Student: The target is an iron-sulfur cluster assembly protein from Gammaproteobacteria: MATVTEELVMETLNGIKDPELDHSLVELGLIREIDIDDDRVHVEVQLTTPHCPFAALIERNIREALMALDGVNQVTINRPCLGDA

The starting minibinder is: PPPNRRRPDGLSERDAERRDRLIYVAHQLVRLFPEDAKGYKDMVLEFVKEPDTFDEATAIMQEAVDNPDSPEIRRRAFRRIKELHDRLMRARQ

Structure prediction before any mutation:
Amino acid sequence: MATVTEELVMETLNGIKDPELDHSLVELGLIREIDIDDDRVHVEVQLTTPHCPFAALIERNIREALMALDGVNQVTINRPCLGDA
Amino acid sequence: PPPNRRRPDGLSERDAERRDRLIYVAHQLVRLFPEDAKGYKDMVLEFVKEPDTFDEATAIMQEAVDNPDSPEIRRRAFRRIKELHDRLMRARQ
Repeated sequence: MATVTEELVMETLNGIKDPELDHSLVELGLIREIDIDDDRVHVEVQLTTPHCPFAALIERNIREALMALDGVNQVTINRPCLGDA
Repeated sequence: PPPNRRRPDGLSERDAERRDRLIYVAHQLVRLFPEDAKGYKDMVLEFVKEPDTFDEATAIMQEAVDNPDSPEIRRRAFRRIKELHDRLMRARQ
């Protein structure tokens, strides 16, 4: 039985970089919340430049990396701030 | 019982918002001054780890972002950020 853990999720997200600052999303503190419910993973990520074309790329990279993990069948991603703040 | 979720950085909401502001200004700054970007990127990583630096680092970088046509303000901001970074690294010894 494959069971995803928060540790595995964080390690996976630590491999994804902010393309402008060139450090991992985890190192920059952009991962605000991880919720795991069995085979479902929810991630809240705080992107500081919502008008930047990189926001969509970062979201796609998160989704693809987490969907590749054994035991993960659904990924939802919330970006709680997309405005000027 | 609290929900099964993770707060990966352990920061208070207030400190997390202050870090968000630092990161936001850092993005603006590397876009405005690509020749300085490598130096800022390395130093910003250390600032985001230390809440005591959030306000000062943000203020220094914000001044450069607010005055993009002033080479003097840009050079002073980079110098001040290096000084803050040096103080942080010395404090860790």

Tutor: Every structure and binding effect here is a computed prediction, not a measurement.

Student: What do binder substitutions A16V and R31K do? A16 grazes target R32, while R31 forms a salt bridge with target E20 and a hydrogen bond with T49.

Tutor: Predicted affinity holds steady, so neither is kept. V16 still grazes R32. K31 loses T49 but retains the salt bridge, suggesting that the positive charge matters more.

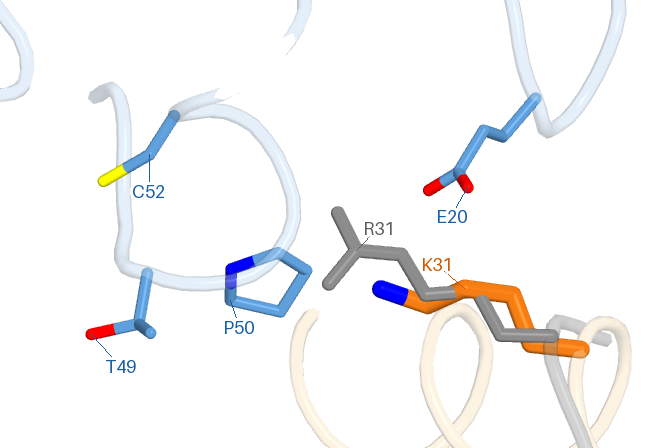
R31K near target E20, T49 and P50, with the old side chain gray, the new one orange and target residues blue. These views use one predicted model apiece and draw its polar contacts as dashes; only those that persist from model to model count as bonds in the text.

Student: What about I23F? This isoleucine in the binder's first helix rests against target L28, L30 and T48.

Tutor: The modelled interface deteriorates, and I23 stays. Phenylalanine keeps those partners and adds target L21, but binder K41 loses its hydrogen bond to the target's E20 backbone. The ring may be too bulky for this largely hydrophobic patch.

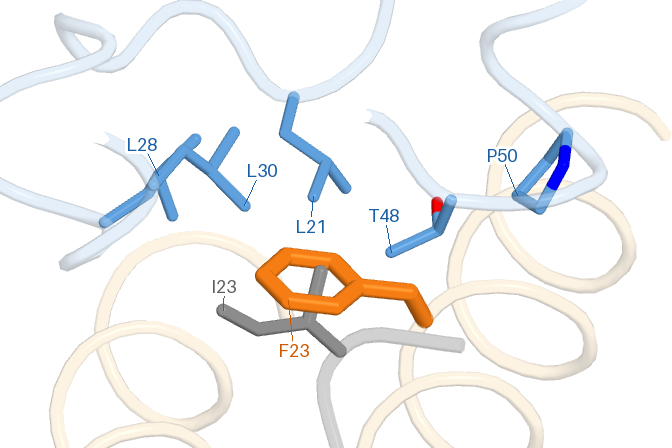
I23F among target L21, L28, L30 and T48.

Student: And D20N with L45E? Binder D20 pairs with target R32 and touches Q46; L45, in the second helix, lies against target H23 and E27.

Tutor: Computed binding goes down, so both are dropped. N20 loses the salt bridge and makes only glancing contacts, while E45 keeps H23 but puts a negative charge near E27. Either could be responsible.

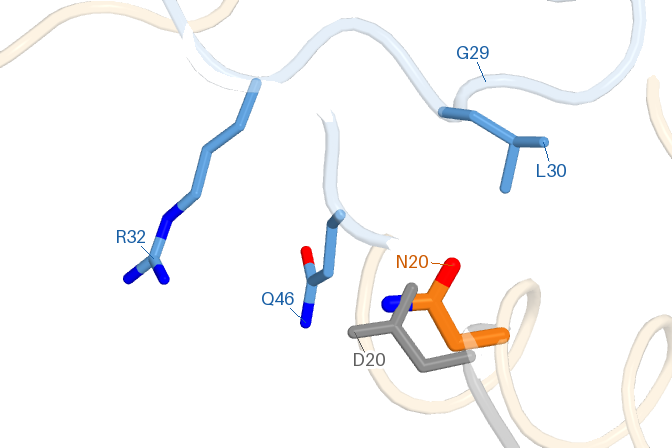
D20N beside target G29, L30, R32 and Q46.

Student: In the binder's N-terminal loop, N4 brushes target I34 and D35, and R6 brushes target R32 through I34. How do N4Q and R6D fare?

Tutor: They are computed to be neutral and are not retained. Neither new residue holds a target contact, so those light touches seem dispensable.

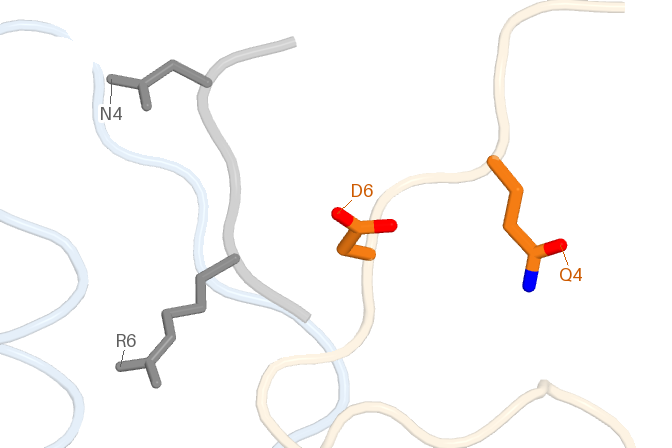
N4Q and R6D, with the old binder superimposed on the new pose.

Student: P8 in that loop nestles against target M10, I31 and R32. What does P8E do?

Tutor: Predicted affinity hardly moves, and proline stays. Glutamate only skims R32, which suggests that the proline's packing contributes little.

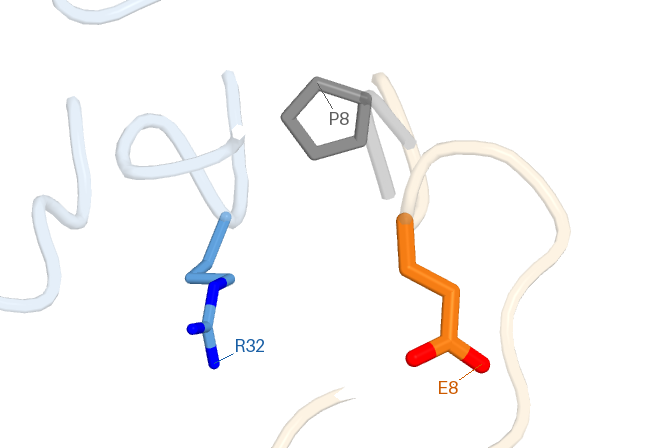
P8E near target R32, with the old binder overlaid on the new pose.

Student: And R5F, where the binder's arginine has a salt bridge to target E33?

Tutor: Computed binding is about the same, so the starting design stands. Phenylalanine finds no lasting partner, and the salt bridge appears to be optional.

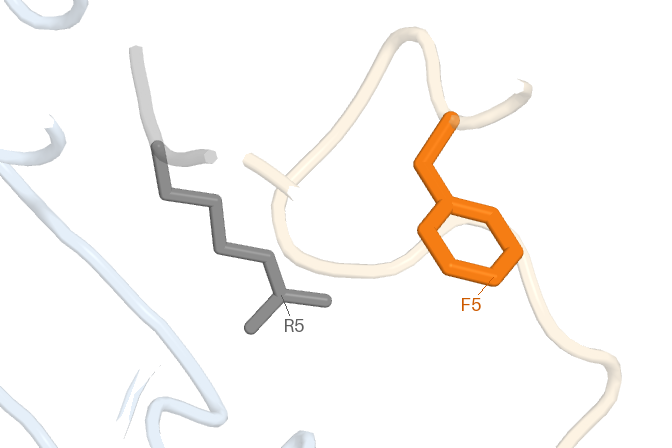
R5F, with the old binder aligned to the new pose.

Student: What about P1S with K41R? P1 has no regular partner. K41, in the second helix, touches target L21 and hydrogen-bonds to the E20 backbone, while its own backbone bonds to target H23.

Tutor: Predicted affinity rises, making this variant the best design so far. S1 remains free, R41 repeats the lysine's interactions, and binder I23 loses target L30, so the contacts don't explain the gain. R41 is the likelier contributor given its location, but the substitutions are not tested separately.

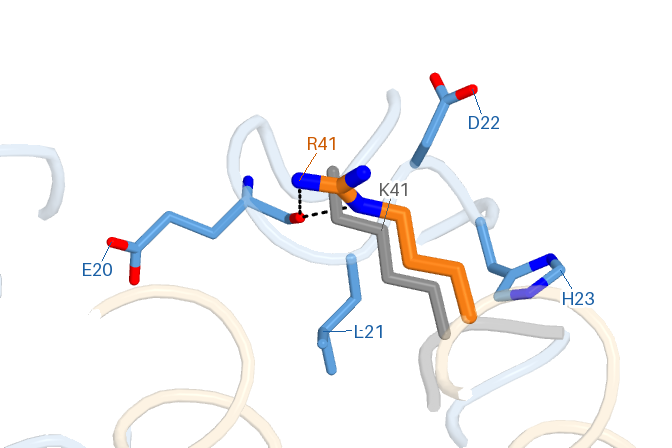
K41R alongside target E20, L21, D22 and H23.

Student: What happens with L45N and V48E? In the second helix, L45 meets target H23 and E27, and V48 meets target L28.

Tutor: The modelled interface deteriorates sharply, and both are discarded. The binder can no longer be placed reliably, so its new contacts are unknown. Polar side chains probably spoil a hydrophobic face that seats this helix, though their separate effects are unclear.

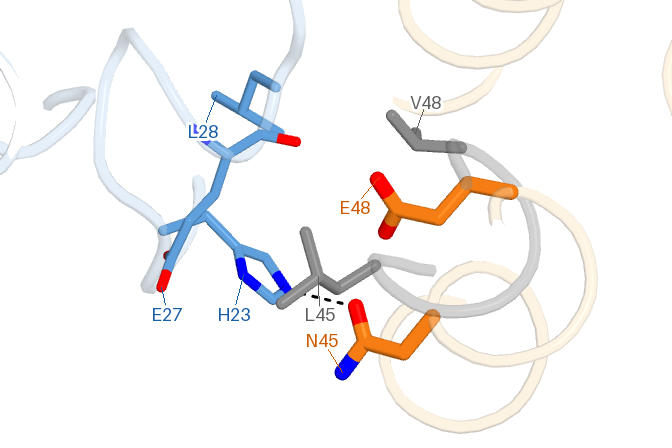
L45N and V48E with target H23, E27 and L28.

Student: And R7Q with R41I? Binder R7 lightly touches target R32, while R41 contacts target L21 and hydrogen-bonds with E20 and H23.

Tutor: The pair is predicted to impair binding, so both arginines stay. Q7 has no stable contact. I41 keeps L21 but loses both hydrogen bonds, and binder H27 loses its bond to target E20. That thinner polar network is a plausible cause.

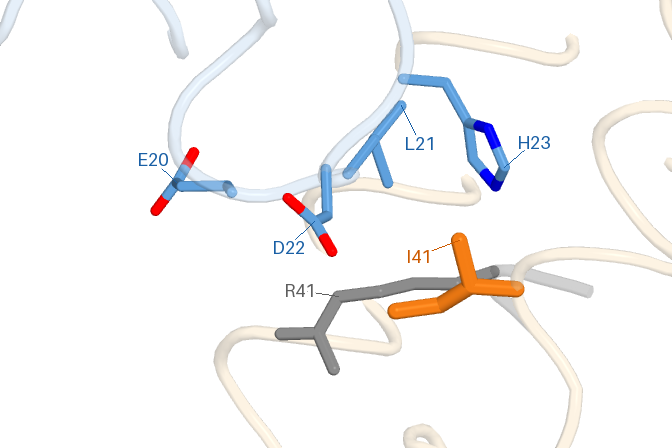
R41I next to target E20, L21, D22 and H23.

Student: How about A16F and D20I in the first helix? In the best design so far, A16 has no consistent partner and D20 touches target Q46.

Tutor: Computed binding goes up, and both carry forward. F16 lies against target I31, R32 and Q46, I20 reaches target Q46 and L82, and binder I23 regains target L30. The added nonpolar bulk probably buries more surface, although neither substitution can take sole credit.

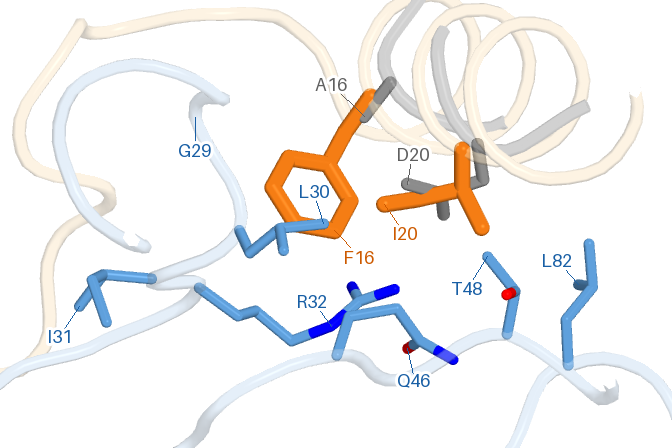
A16F and D20I among target I31, R32, Q46 and L82.

Student: Binder R5 now contacts target D35 and forms a salt bridge with E33, while R6 forms one with target E6. What do R5N and R6E do?

Tutor: The modelled interface is no better or worse, and neither is adopted. Both positions let go of the target, while binder R7 settles against target R32. Again, the loop's salt bridges look expendable, perhaps because water competes for these charges.

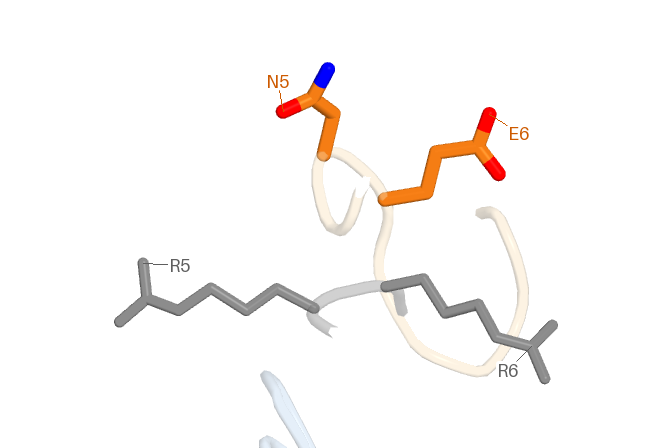
R5N and R6E, with the old binder superimposed on the new pose.

Student: And P3R, where the binder's proline just reaches target D35?

Tutor: Predicted affinity is essentially unchanged, so P3 remains. The arginine makes no persistent contact, consistent with a peripheral position.

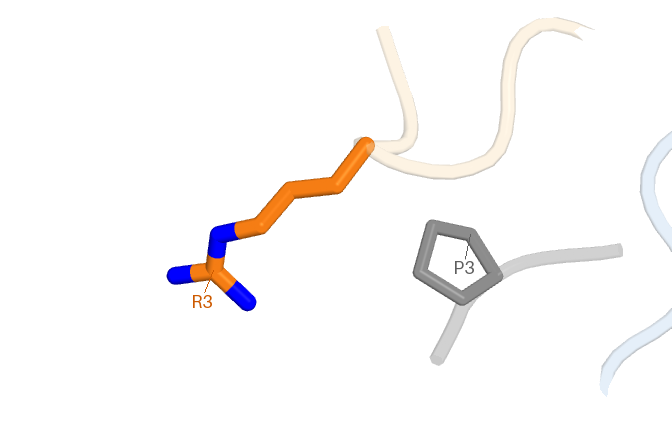
P3R, with the old binder overlaid on the new pose.

Student: Y24 in the first helix leans on target T48 and P50. What comes of Y24N?

Tutor: The modelled interface improves, giving a new best design so far. N24 touches target T48 and L82 and hydrogen-bonds to both the backbone and side chain of T49. The small amide seems to suit these polar groups well enough to outweigh losses elsewhere, including the bonds from binder H27 to target D18 and from binder R41 to target E20.

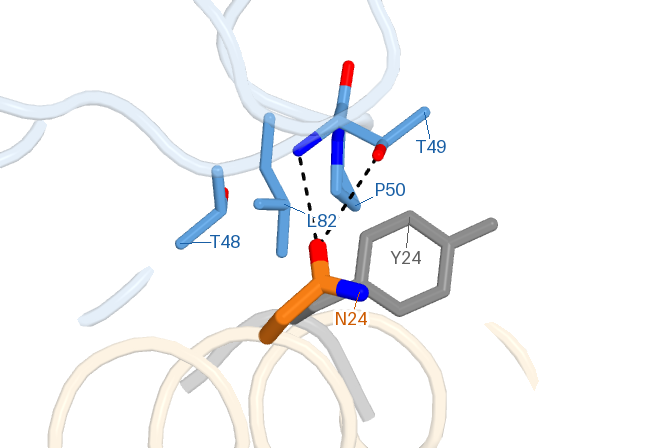
Y24N beside target T48, T49, P50 and L82.

Student: What about D42N? This aspartate in the second helix grazes target H23.

Tutor: Computed binding stays level, and D42 is retained. Asparagine grazes H23 too, so the charge seems unimportant. Binder R41 regains its bond to the target's E20 backbone without evident benefit.

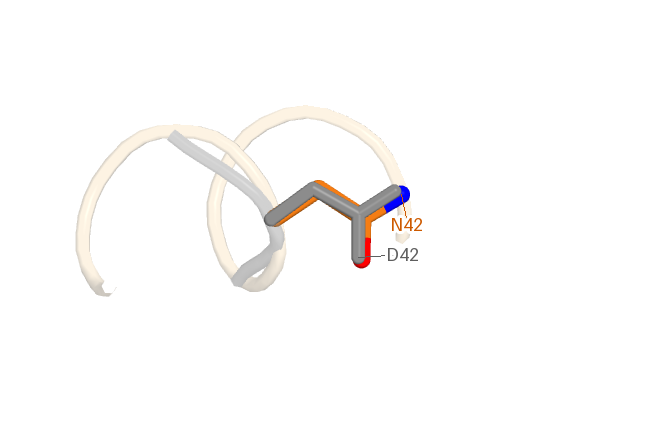
D42N on the binder.

Student: And R31H? Binder R31 now has its salt bridge to target E20, and also touches P50 and hydrogen-bonds to its backbone.

Tutor: That is computed to be unfavorable, so arginine stays. Histidine makes only a hydrogen bond to E20, and binder N24 loses its bond to the target's T49 side chain. Since lysine is tolerated in the earlier variant, this position probably needs a long, positive side chain, whereas histidine is shorter and mostly neutral.

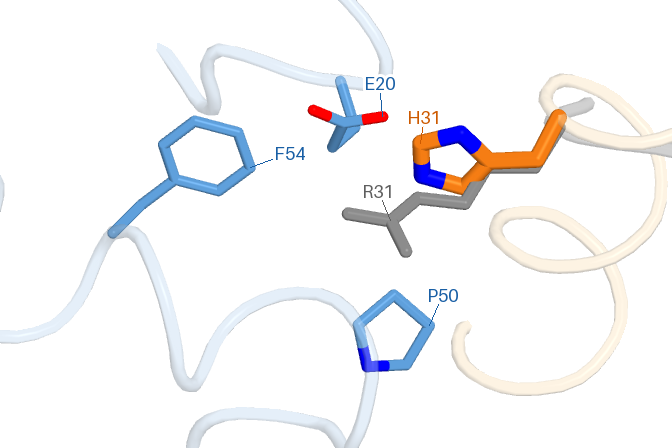
R31H near target E20, P50 and F54.

Student: Binder I20 sits against target L30, Q46 and L82. How does I20P fare?

Tutor: Predicted affinity falls, and I20 remains. Proline keeps only Q46. It offers less hydrophobic reach and, lacking a backbone amide hydrogen, may also distort the helix.

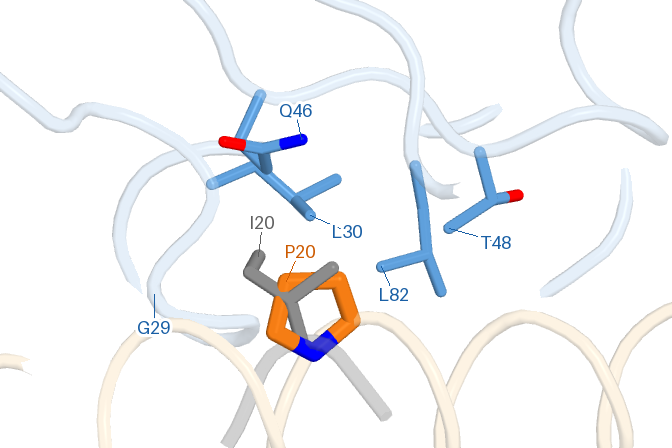
I20P facing target L30, Q46 and L82.

Student: What does N4Q do alone? Binder N4 still brushes target I34 and D35.

Tutor: It makes no real difference to computed binding and is left out. Q4 gains a hydrogen bond to target I36, but this joins the two backbones and needn't depend on the side chain.

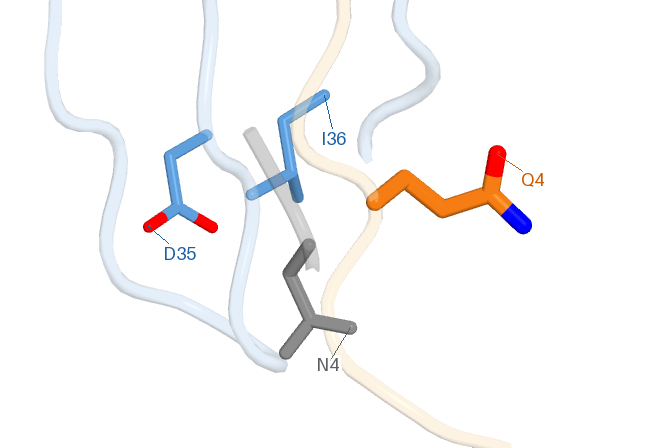
N4Q near target D35 and I36.

Student: And E13Y with E17Y? Both glutamates, in the first helix, form salt bridges with target R32.

Tutor: This variant is predicted to impair binding and is set aside. Y13 rests on R32, and Y17 hydrogen-bonds to target R32 and Q46, but both salt bridges disappear, as does binder I20's contact with target L30. Neutral contacts apparently don't make up for the lost charge pairing, though either substitution could dominate.

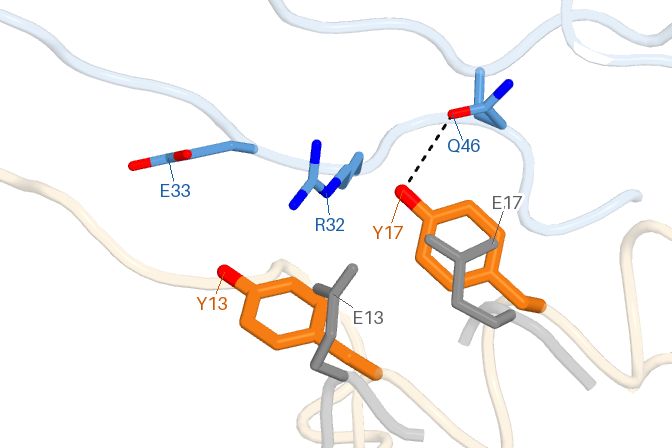
E13Y and E17Y around target R32, E33 and Q46.

Student: Which design comes out best overall?

Tutor: The one carrying P1S, A16F, D20I, Y24N and K41R. Its modelled interface is far better than the starting one and is predicted with confidence: SPPNRRRPDGLSERDFERRIRLINVAHQLVRLFPEDAKGYRDMVLEFVKEPDTFDEATAIMQEAVDNPDSPEIRRRAFRRIKELHDRLMRARQ

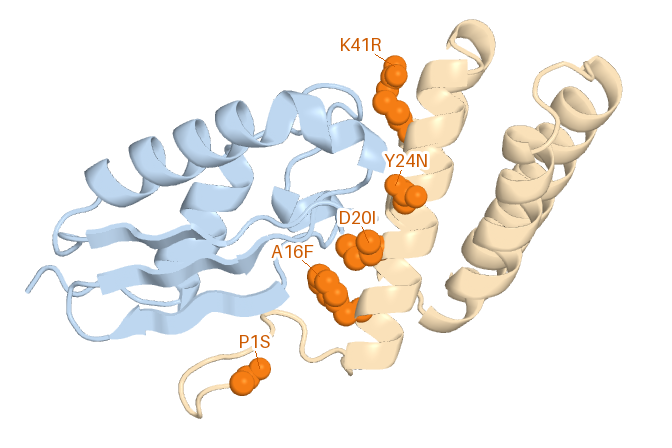
The final complex, with the target pale blue, the binder pale orange and side chains that differ from the start as orange spheres.

Student: So what does this target want from a binder?

Tutor: The predictions favor a hydrophobic face on the first helix, with F16, I20 and I23 covering the target around L28, L30, I31, Q46 and L82. Beside it, they favor a small amide at binder position 24 for target T49, a long positive side chain at 31 for target E20, and retaining the glutamate pair at 13 and 17 for target R32. Binder H27 also bonds to target E20 and T48, though no variant tests it.

On the second helix, they favor nonpolar residues at 45 and 48 against target H23, E27 and L28, and probably arginine at 41 beside target L21. The binder's N-terminal loop tolerates a wide range of side chains. The predictions argue against proline at binder position 20, phenylalanine at 23, histidine at 31, probably isoleucine at 41 and, most strongly, making 45 and 48 polar together.